# Designing a nanobody against a rust-fungus MSP domain protein

The target is an MSP domain-containing protein from *Puccinia graminis* f. sp. *tritici*, the wheat stem rust fungus. The sequence shown may be one domain of it.

The chemical problem is a mixed surface. Greasy side chains (F14, L21, L82, F84) sit among acids (E13, E20, E70, D7, D9), with the bases K85 and R104 nearby. A binder must cover the grease and answer the charges together.

The binder is a nanobody, which meets its target mainly through three loops, CDR1, CDR2 and CDR3, held on a framework. Binder residues are numbered sequentially along the chain. Each design changes the template, the best design so far, and replaces it only if predicted to bind better. All structures and outcomes here are computed by a prediction model, not measured, and real binding may differ.

Target sequence: MVIPEVDWDGSPEFKATIEELINSGSWGNSQEYHFQNNPSTIEFAAGATVSPGPNPKQISITNKGNQNLEYLMRSQDRSKYLTFKLEPNHQDLIPGDAATVWVRFSEDG

Starting binder sequence: DVQLQASGGGSVQAGGSLRLSCVASQNVYNLNEIGWYRQVPGSQRERVALIILSTIDYAGSVEGRFTISRDNAKNSIYLQMNNLKPEDSAVYYCRARTRRSYWGQGTQVTVSS

Modelled complex:
Amino acid sequence: MVIPEVDWDGSPEFKATIEELINSGSWGNSQEYHFQNNPSTIEFAAGATVSPGPNPKQISITNKGNQNLEYLMRSQDRSKYLTFKLEPNHQDLIPGDAATVWVRFSEDG
Amino acid sequence: DVQLQASGGGSVQAGGSLRLSCVASQNVYNLNEIGWYRQVPGSQRERVALIILSTIDYAGSVEGRFTISRDNAKNSIYLQMNNLKPEDSAVYYCRARTRRSYWGQGTQVTVSS
């Protein structure tokens, strides 16, 4: 089955919201990572990883842990953001070769 | 795709209360973001109150006066707006995000002094 990519959101209101969350520290208990494709694999605690995707210009986030992974991403040029919740044993694909990723695990499921 | 229908706007005098509702076409618990933005003509939309993943976030101008909540059984979110001020007058939009973002149509809130 083909996994659809998670869309970036470059709208001014979303960008302003996410930047405020990151800068104010309201996105608590998160860890910040800088991912660049080739050669890079970044492993988060509890079995979640960010790695190159199966296609060119694609980033893969995989959750092999037992808690929901919550992540925020900023595009390399800082123009776009996305947020997503990734359940255990699931994978997300994101367009791009590089991004900044903030991650945390959620206790609610 | 997610369809969103907002309601509950209206006119009220300063100090009054209103409750906005937004009904989604799918379960609101599984959305990556759901909440409210508002817009005054000539300005960019601004956030009001959001549930982003497991975080509830309020704009500073409404914190303590507005409360966002959700009812998963009704696929709905609500914005309880108390102690309304004239500067709260705007069109209020609900927004949801899954793998992409969706907007509802706006509902007008007008607060007279």
């Amino acid at each position: 089955m083909v996994i659809p990519e998670v869309d970036w959101d470059g709208s001014p209101e979303f960008k302003a919201t996410i930047e405020e969350l990151i800068n104010s520290g309201s996105w608590g208990n998160s860890q910040e990572y800088h991912f660049q494709n080739n050669p890079s694999t970044i492993e988060f605690a509890a079995g979640a990883t960010v790695s190159p995707g199966p296609n060119p210009k694609q980033i893969s986030i995989t959750n092999k842990g037992n808690q929901n992974l919550e992540y925020l991403m900023r595009s390399q040029d800082r123009s776009k953001y996305l947020t997503f919740k990734l359940e255990p044993n699931h994978q997300d694909l994101i367009p791009g070769d590089a991004a900044t990723v903030w991650v945390r695990f959620s206790e609610d499921g | 795709d997610v369809q969103l229908q907002a309601s509950g706007g209206g006119s009220v005098q300063a100090g009054g209360s209103l409750r906005l509702s937004c009904v989604a076409s799918q379960n609101v618990y599984n959305l990556n973001e759901i909440g409210w933005y508002r817009q005054v003509p000539g300005s960019q939309r601004e956030r009001v109150a959001l549930i982003i993943l497991s975080t509830i976030d309020y704009a500073g101008s409404v914190e303590g006066r507005f409360t966002i909540s959700r009812d998963n059984a009704k696929n709905s979110i609500y914005l309880q707006m108390n102690n309304l001020k004239p500067e709260d007058s705007a069109v209020y939009y609900c927004r949801a995000r899954t793998r992409r973002s969706y907007w509802g149509q706006g509902t007008q809130v007008t607060v007279s002094s």

1. Can a charged side chain replace a greasy one in the middle of CDR2? The swap is I52R. In the template, binder I52 packs against target L21.

Prediction: the design is a far poorer predicted binder, and the template stays. The model finds no reliable placement for R52. A likely reason is that a long, charged side chain is a poor substitute for isoleucine beside a leucine.

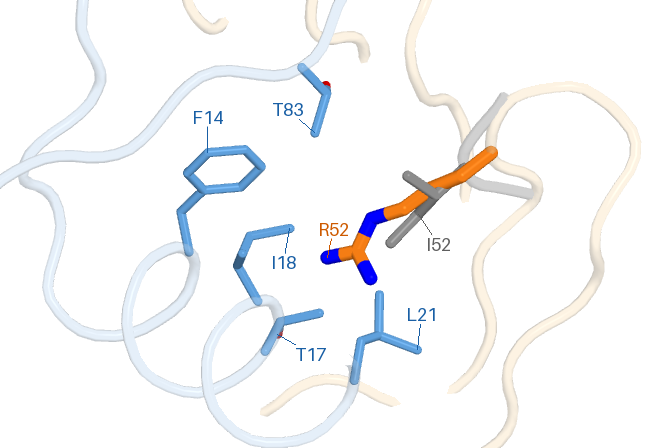
Close-up of I52R laid onto the earlier design's pose, with target residues F14, T17, I18, L21 and T83; the old side chain is gray, the new one orange and the target blue. Only one of the repeated predictions is pictured each time, with dashes for its possible hydrogen bonds; the text follows the consensus of the predictions, so the two can differ.

2. What if the charge at the start of CDR3 is reversed? The swap is R95D. Binder R95 forms a salt bridge with target D9.

Prediction: binding is expected to weaken greatly, so the template is unchanged. No dependable pose emerges for D95. Presumably an acid facing D9 meets repulsion where arginine found attraction.

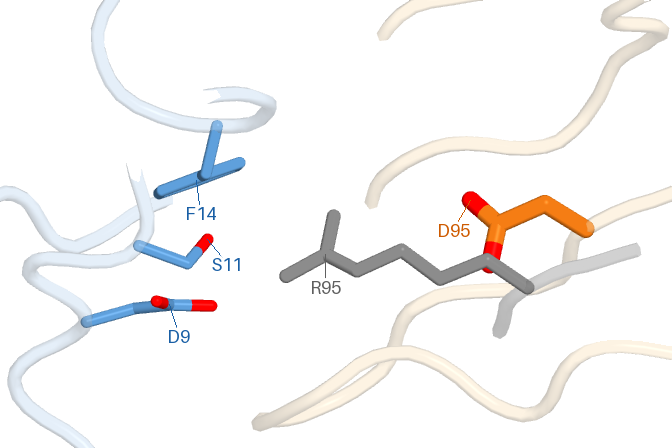
Close-up of R95D, with target residues D9, S11 and F14.

3. How do two neighboring CDR1 swaps, N32T + E33D, behave together? Binder N32 packs on target F84 and its side chain hydrogen-bonds to the backbone of K85, while E33 packs on F14.

Prediction: predicted affinity rises sharply, and T32 and D33 join the template. T32 keeps F84 but gives up the K85 bond; D33 trades F14 for a hydrogen bond to T83. Elsewhere, Y37 gains a hydrogen bond to T17, R97 gains one to the backbone of T83, and L53 now packs on T83 rather than K85, while R47 loses its salt bridge with E20. The new hydrogen bonds may explain the gain, but the two swaps' shares cannot be separated.

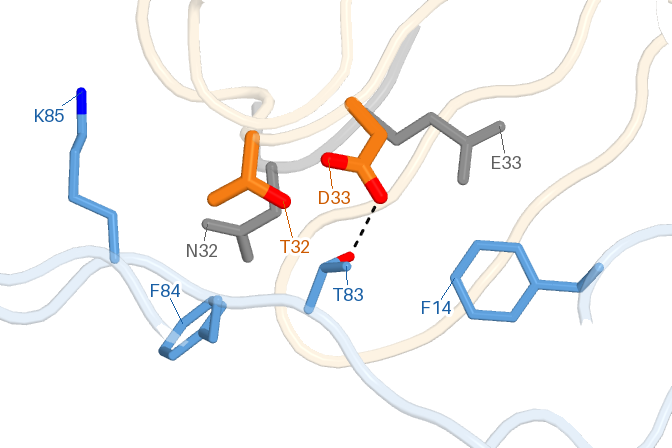
Close-up of N32T + E33D, with target residues F14, T83, F84 and K85.

4. Would an acid serve better than a small hydroxyl in CDR2? The swap is S54D. Binder S54 hydrogen-bonds to both E70 and R104 of the target.

Prediction: this is expected to be a much weaker binder, and the template holds. The model cannot place D54 with confidence. Repulsion from E70 probably outweighs any attraction to R104.

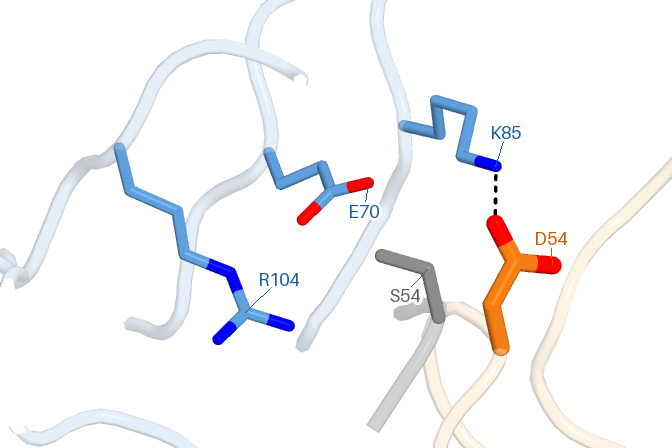
Close-up of S54D, with target residues E70, K85 and R104.

5. Does the same acid fare differently with a greasier neighbor? The swaps are S54D + T55V. Binder S54 bonds to E70 and R104, and T55 also hydrogen-bonds to R104.

Prediction: the pair is predicted to diminish binding severely; the template remains. The binder shifts on the target, D54 holds no lasting contact, and V55 only grazes L21. Y37 loses its bond to T17, Q44 its packing on P12, and R99 its packing on V6. Both new side chains lack their predecessors' bonds to R104, a plausible cause, though this pair cannot divide the blame.

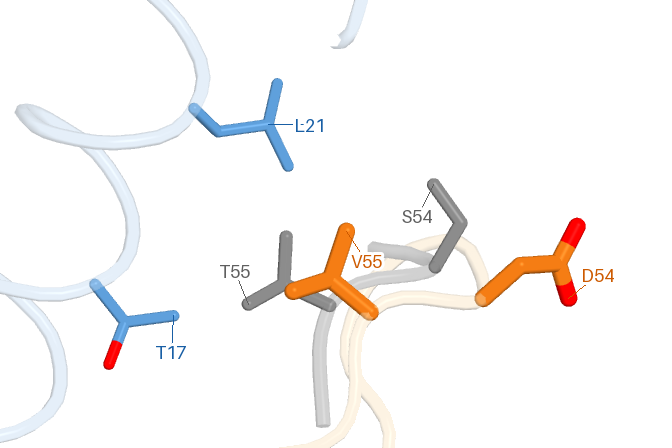
Close-up of T55V + S54D, with the old binder laid onto the new pose and target residues T17 and L21.

6. Can an uncharged hydroxyl stand in for the CDR1 acid? The swap is D33T. Binder D33 hydrogen-bonds to target T83.

Prediction: predicted affinity falls steeply, and D33 stays in the template. Yet T33 still bonds to T83, and R47 even regains its salt bridge with E20; the only listed loss is Q44 packing on P12. These contacts do not explain so large a drop.

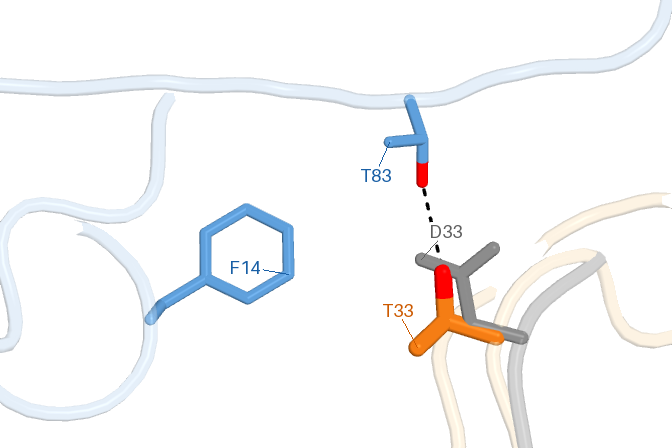
Close-up of D33T, with target residues F14 and T83.

7. What does trimming a greasy CDR2 side chain do? The swap is L50V. Binder L50 packs on target T17.

Prediction: the design is a better predicted binder, and V50 enters the template. V50 packs on T17 just as leucine did, with no other listed change. The contacts leave the gain unexplained; perhaps the smaller side chain simply fits more comfortably.

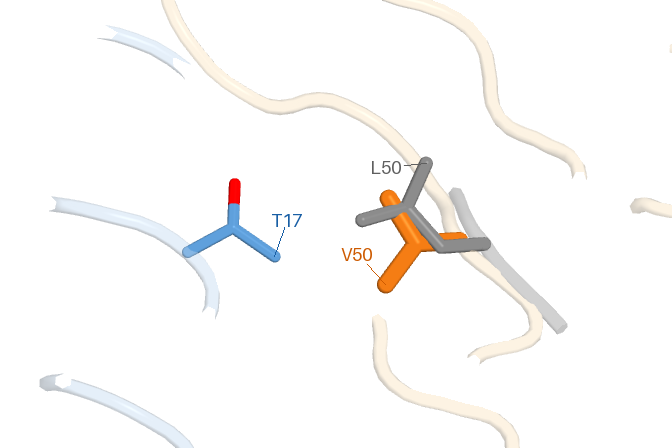
Close-up of L50V, with target residue T17.

8. Can CDR3 take two changes in its charge pattern, R99H + S101E? Binder R99 packs on target E5 and V6, its side chain bonds to the backbone of E5, and its own backbone pairs with that of D7. S101 hydrogen-bonds to D9.

Prediction: the double swap is expected to weaken binding greatly, and the template stands. H99 keeps V6 and the backbone pairing and touches F84, but loses E5. E101 sits near D9, acid beside acid. T32 gains packing on K85, while R100 loses its salt bridge with D7 and W103 its packing on E13. Charge repulsion at D9 is a likely contributor, but the swaps were not tested apart.

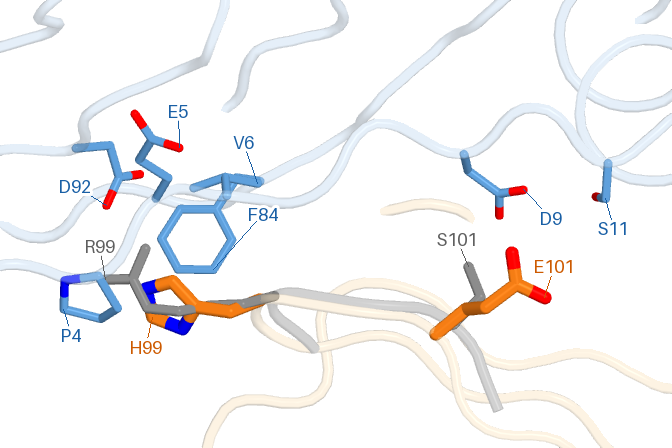
Close-up of R99H + S101E, with target residues P4, E5, V6, D9, S11, F84 and D92.

9. Is a larger, aromatic side chain welcome at the tip of CDR2? The swap is L53Y. Binder L53 packs on target W27, E70, T83 and F84.

Prediction: this is a poorer predicted binder, so L53 stays. Y53 keeps all those neighbors, adds K85, and hydrogen-bonds to the backbones of Y71 and F84; T55 also gains packing on S26. But I52 loses T17 and S54 loses its bond to E70. The extra bulk may disturb neighboring contacts that matter more than the new ones.

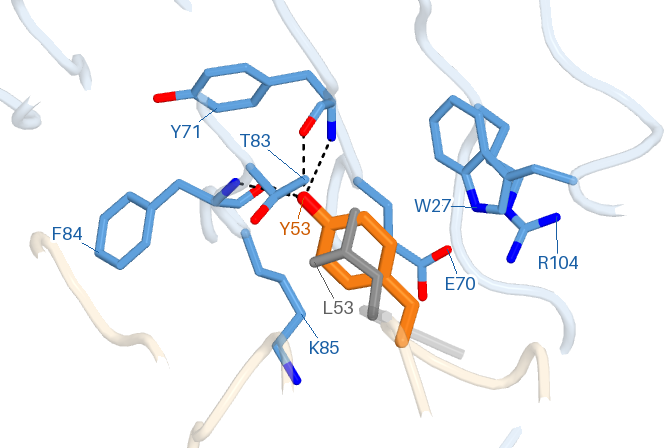
Close-up of L53Y, with target residues W27, E70, Y71, T83, F84, K85 and R104.

10. Does a longer acid work at the start of CDR3? The swap is R95E. Binder R95 forms a salt bridge with target D9 and packs on F14.

Prediction: predicted affinity drops heavily, leaving the template as it was. E95 finds no stable partner. R97 takes over both D9 and F14, but abandons L82 and its bonds to the backbones of D7 and T83. As with aspartate here, repulsion from D9 is the probable problem.

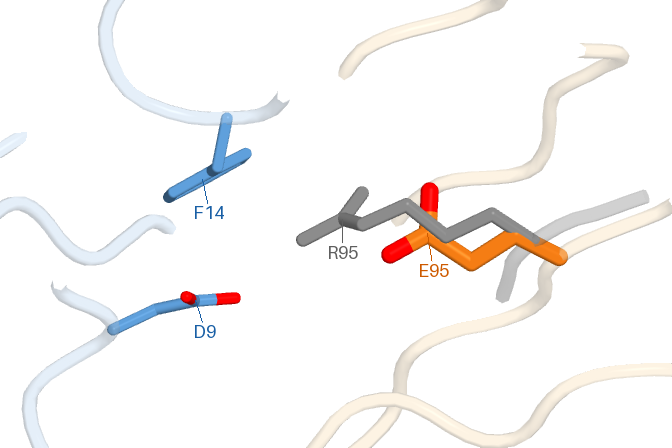
Close-up of R95E, with target residues D9 and F14.

11. What if CDR1 regains its asparagine while its acid becomes alanine? The swaps are T32N + D33A. Binder T32 packs on target F84, and D33 hydrogen-bonds to T83.

Prediction: the pair is predicted to weaken binding, and the template is kept. N32 packs on T83 and F84 and bonds to the backbone of K85, but A33 scarcely meets T83. R45 loses its salt bridge with E13, and L53 its packing on T83. Alanine's side chain cannot hydrogen-bond, which may contribute, though the pair leaves each swap's share open.

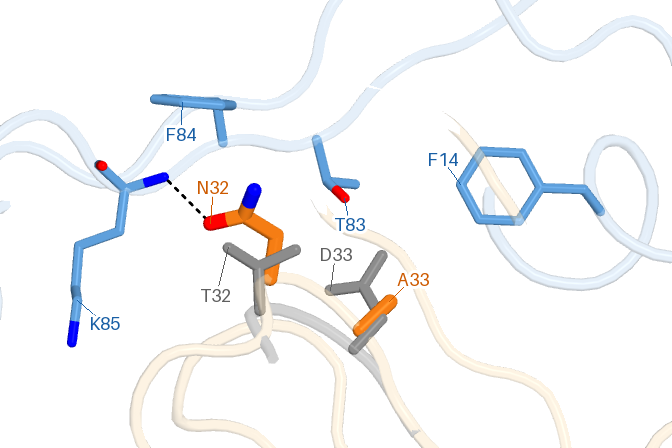
Close-up of T32N + D33A, with target residues F14, T83, F84 and K85.

12. Could an acid at the tip of CDR2 make use of nearby K85? The swap is L53E. Binder L53 packs on target W27, E70, T83 and F84.

Prediction: the design is expected to bind far more weakly; the template does not change. E53 has no trustworthy pose. Placing a charge among greasy neighbors, with E70 close by, is a likely cost.

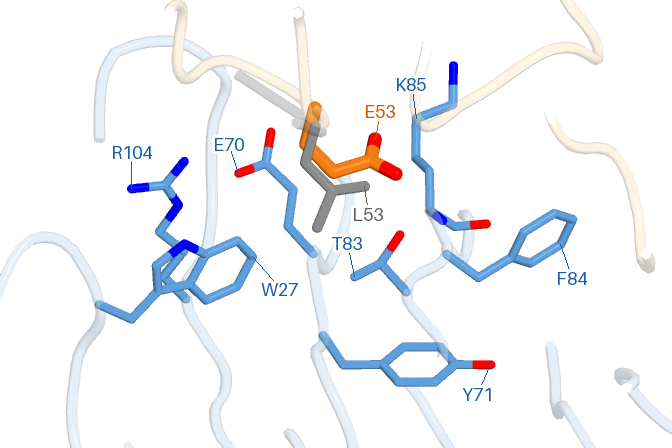
Close-up of L53E, with target residues W27, E70, Y71, T83, F84, K85 and R104.

13. How much of that leucine is needed? The swap is L53A, at the side chain that packs on target W27, E70, T83 and F84.

Prediction: binding is predicted to suffer a large loss, and L53 remains. A53 still packs on W27 and E70 but no longer reaches T83 or F84. The short side chain probably leaves too much surface uncovered.

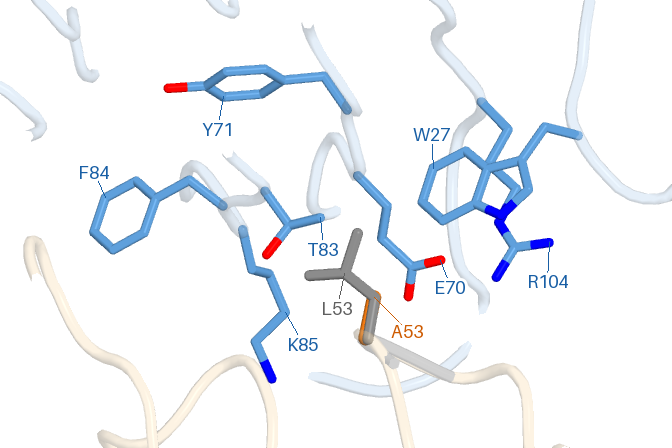
Close-up of L53A, with target residues W27, E70, Y71, T83, F84, K85 and R104.

14. Would a polar ring do in the same place? The swap is L53H, again replacing the side chain that packs on target W27, E70, T83 and F84.

Prediction: this too is a far poorer predicted binder, and the template persists. H53 packs on W27, E70, F84 and K85 and hydrogen-bonds to T83, and T32 also packs on K85. Against that, S54 loses its bonds to E70 and R104, I52 loses T17, and binder D57 comes near the like-charged E20. The lost neighboring contacts seem to cost more than histidine gains.

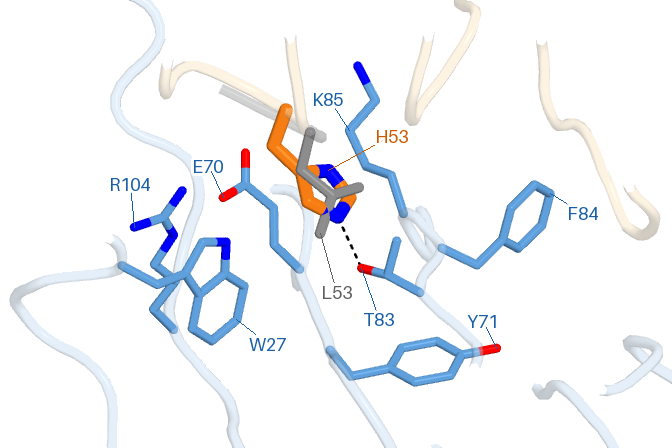
Close-up of L53H, with target residues W27, E70, Y71, T83, F84, K85 and R104.

15. Can a base at the end of CDR3 exploit the acid it faces? The swap is S101R. Binder S101 hydrogen-bonds to target D9.

Prediction: predicted affinity falls by a wide margin, so S101 stays. R101 does pack on D9 and form a salt bridge with it. Meanwhile R45 loses its salt bridge with E13, and D57 lies close to E20. The much larger side chain may upset the surrounding fit, offsetting the local gain.

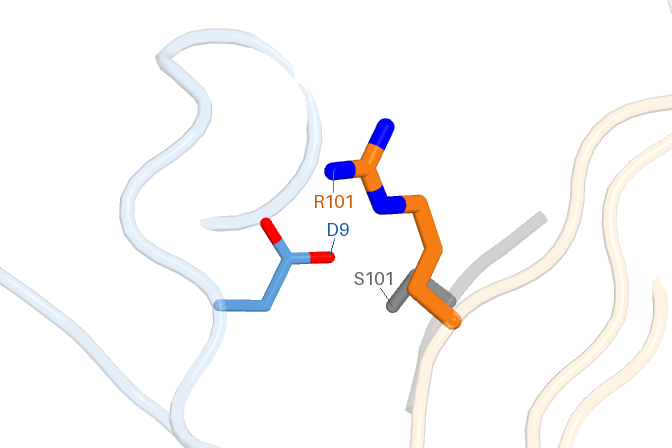
Close-up of S101R, with target residue D9.

16. Can a large aromatic in CDR1 join a slightly bulkier hydroxyl in CDR3? The swaps are D33W + S101T. Binder D33 hydrogen-bonds to target T83, and S101 to D9.

Prediction: the combination is expected to be a much weaker binder, and the template stays. W33 packs on F14, T17 and I18, and T101 keeps the bond to D9. T32 gains K85, but V50 loses T17, L53 loses T83, and D57 nears E20. Tryptophan's bulk may displace its neighbors, though the two swaps were not separated.

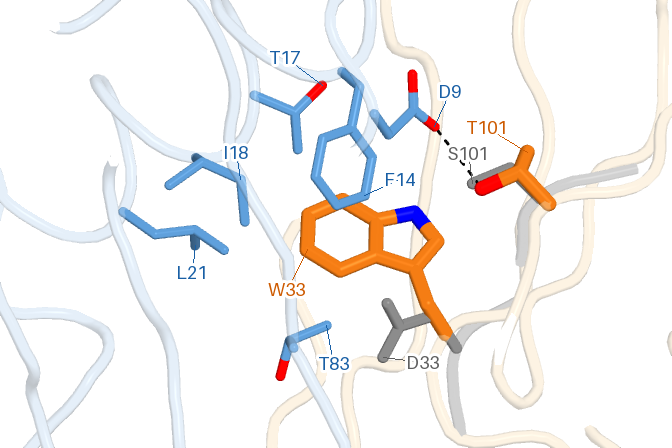
Close-up of D33W + S101T, with target residues D9, F14, T17, I18, L21 and T83.

The best design overall is therefore the starting nanobody carrying N32T, E33D and L50V. It is predicted to bind far better than the start, with a confidently modelled interface.

Final binder sequence: DVQLQASGGGSVQAGGSLRLSCVASQNVYNLTDIGWYRQVPGSQRERVAVIILSTIDYAGSVEGRFTISRDNAKNSIYLQMNNLKPEDSAVYYCRARTRRSYWGQGTQVTVSS

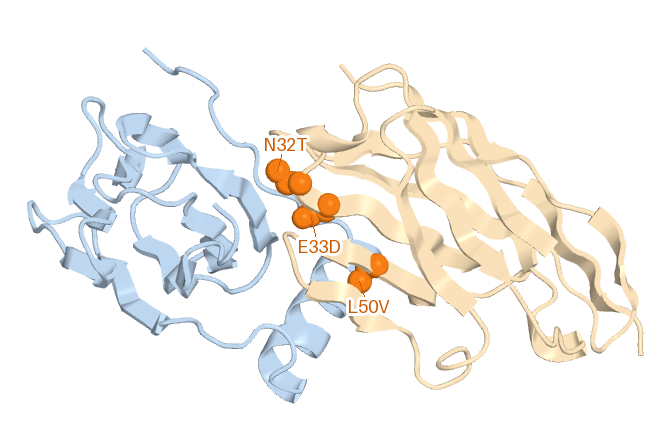
The whole final complex, with the target pale blue, the binder pale orange and the side chains that differ from the start shown as orange spheres.

**What this target wants from a binder**

The predictions favor a greasy CDR2 set among well-matched polar contacts. At position 53, leucine covers W27, T83 and F84; alanine, histidine, glutamate and, less severely, tyrosine are all predicted to be worse. Position 52 favors isoleucine over arginine, and position 50 valine over leucine. Position 54 favors serine, with aspartate best avoided beside E70.

In CDR3, position 95 calls for a positive charge facing D9, since both acids fare badly. Position 101 favors small serine: arginine is predicted to be much worse despite its salt bridge, while glutamate and threonine were tried only alongside other swaps. In CDR1, aspartate at 33 is favored over threonine; alanine and tryptophan there, and threonine at 32, were judged only in pairs, so their own effects stay uncertain.

The broader lesson is that a new contact does not guarantee a better predicted binder. What happens to the neighboring contacts deserves equal attention.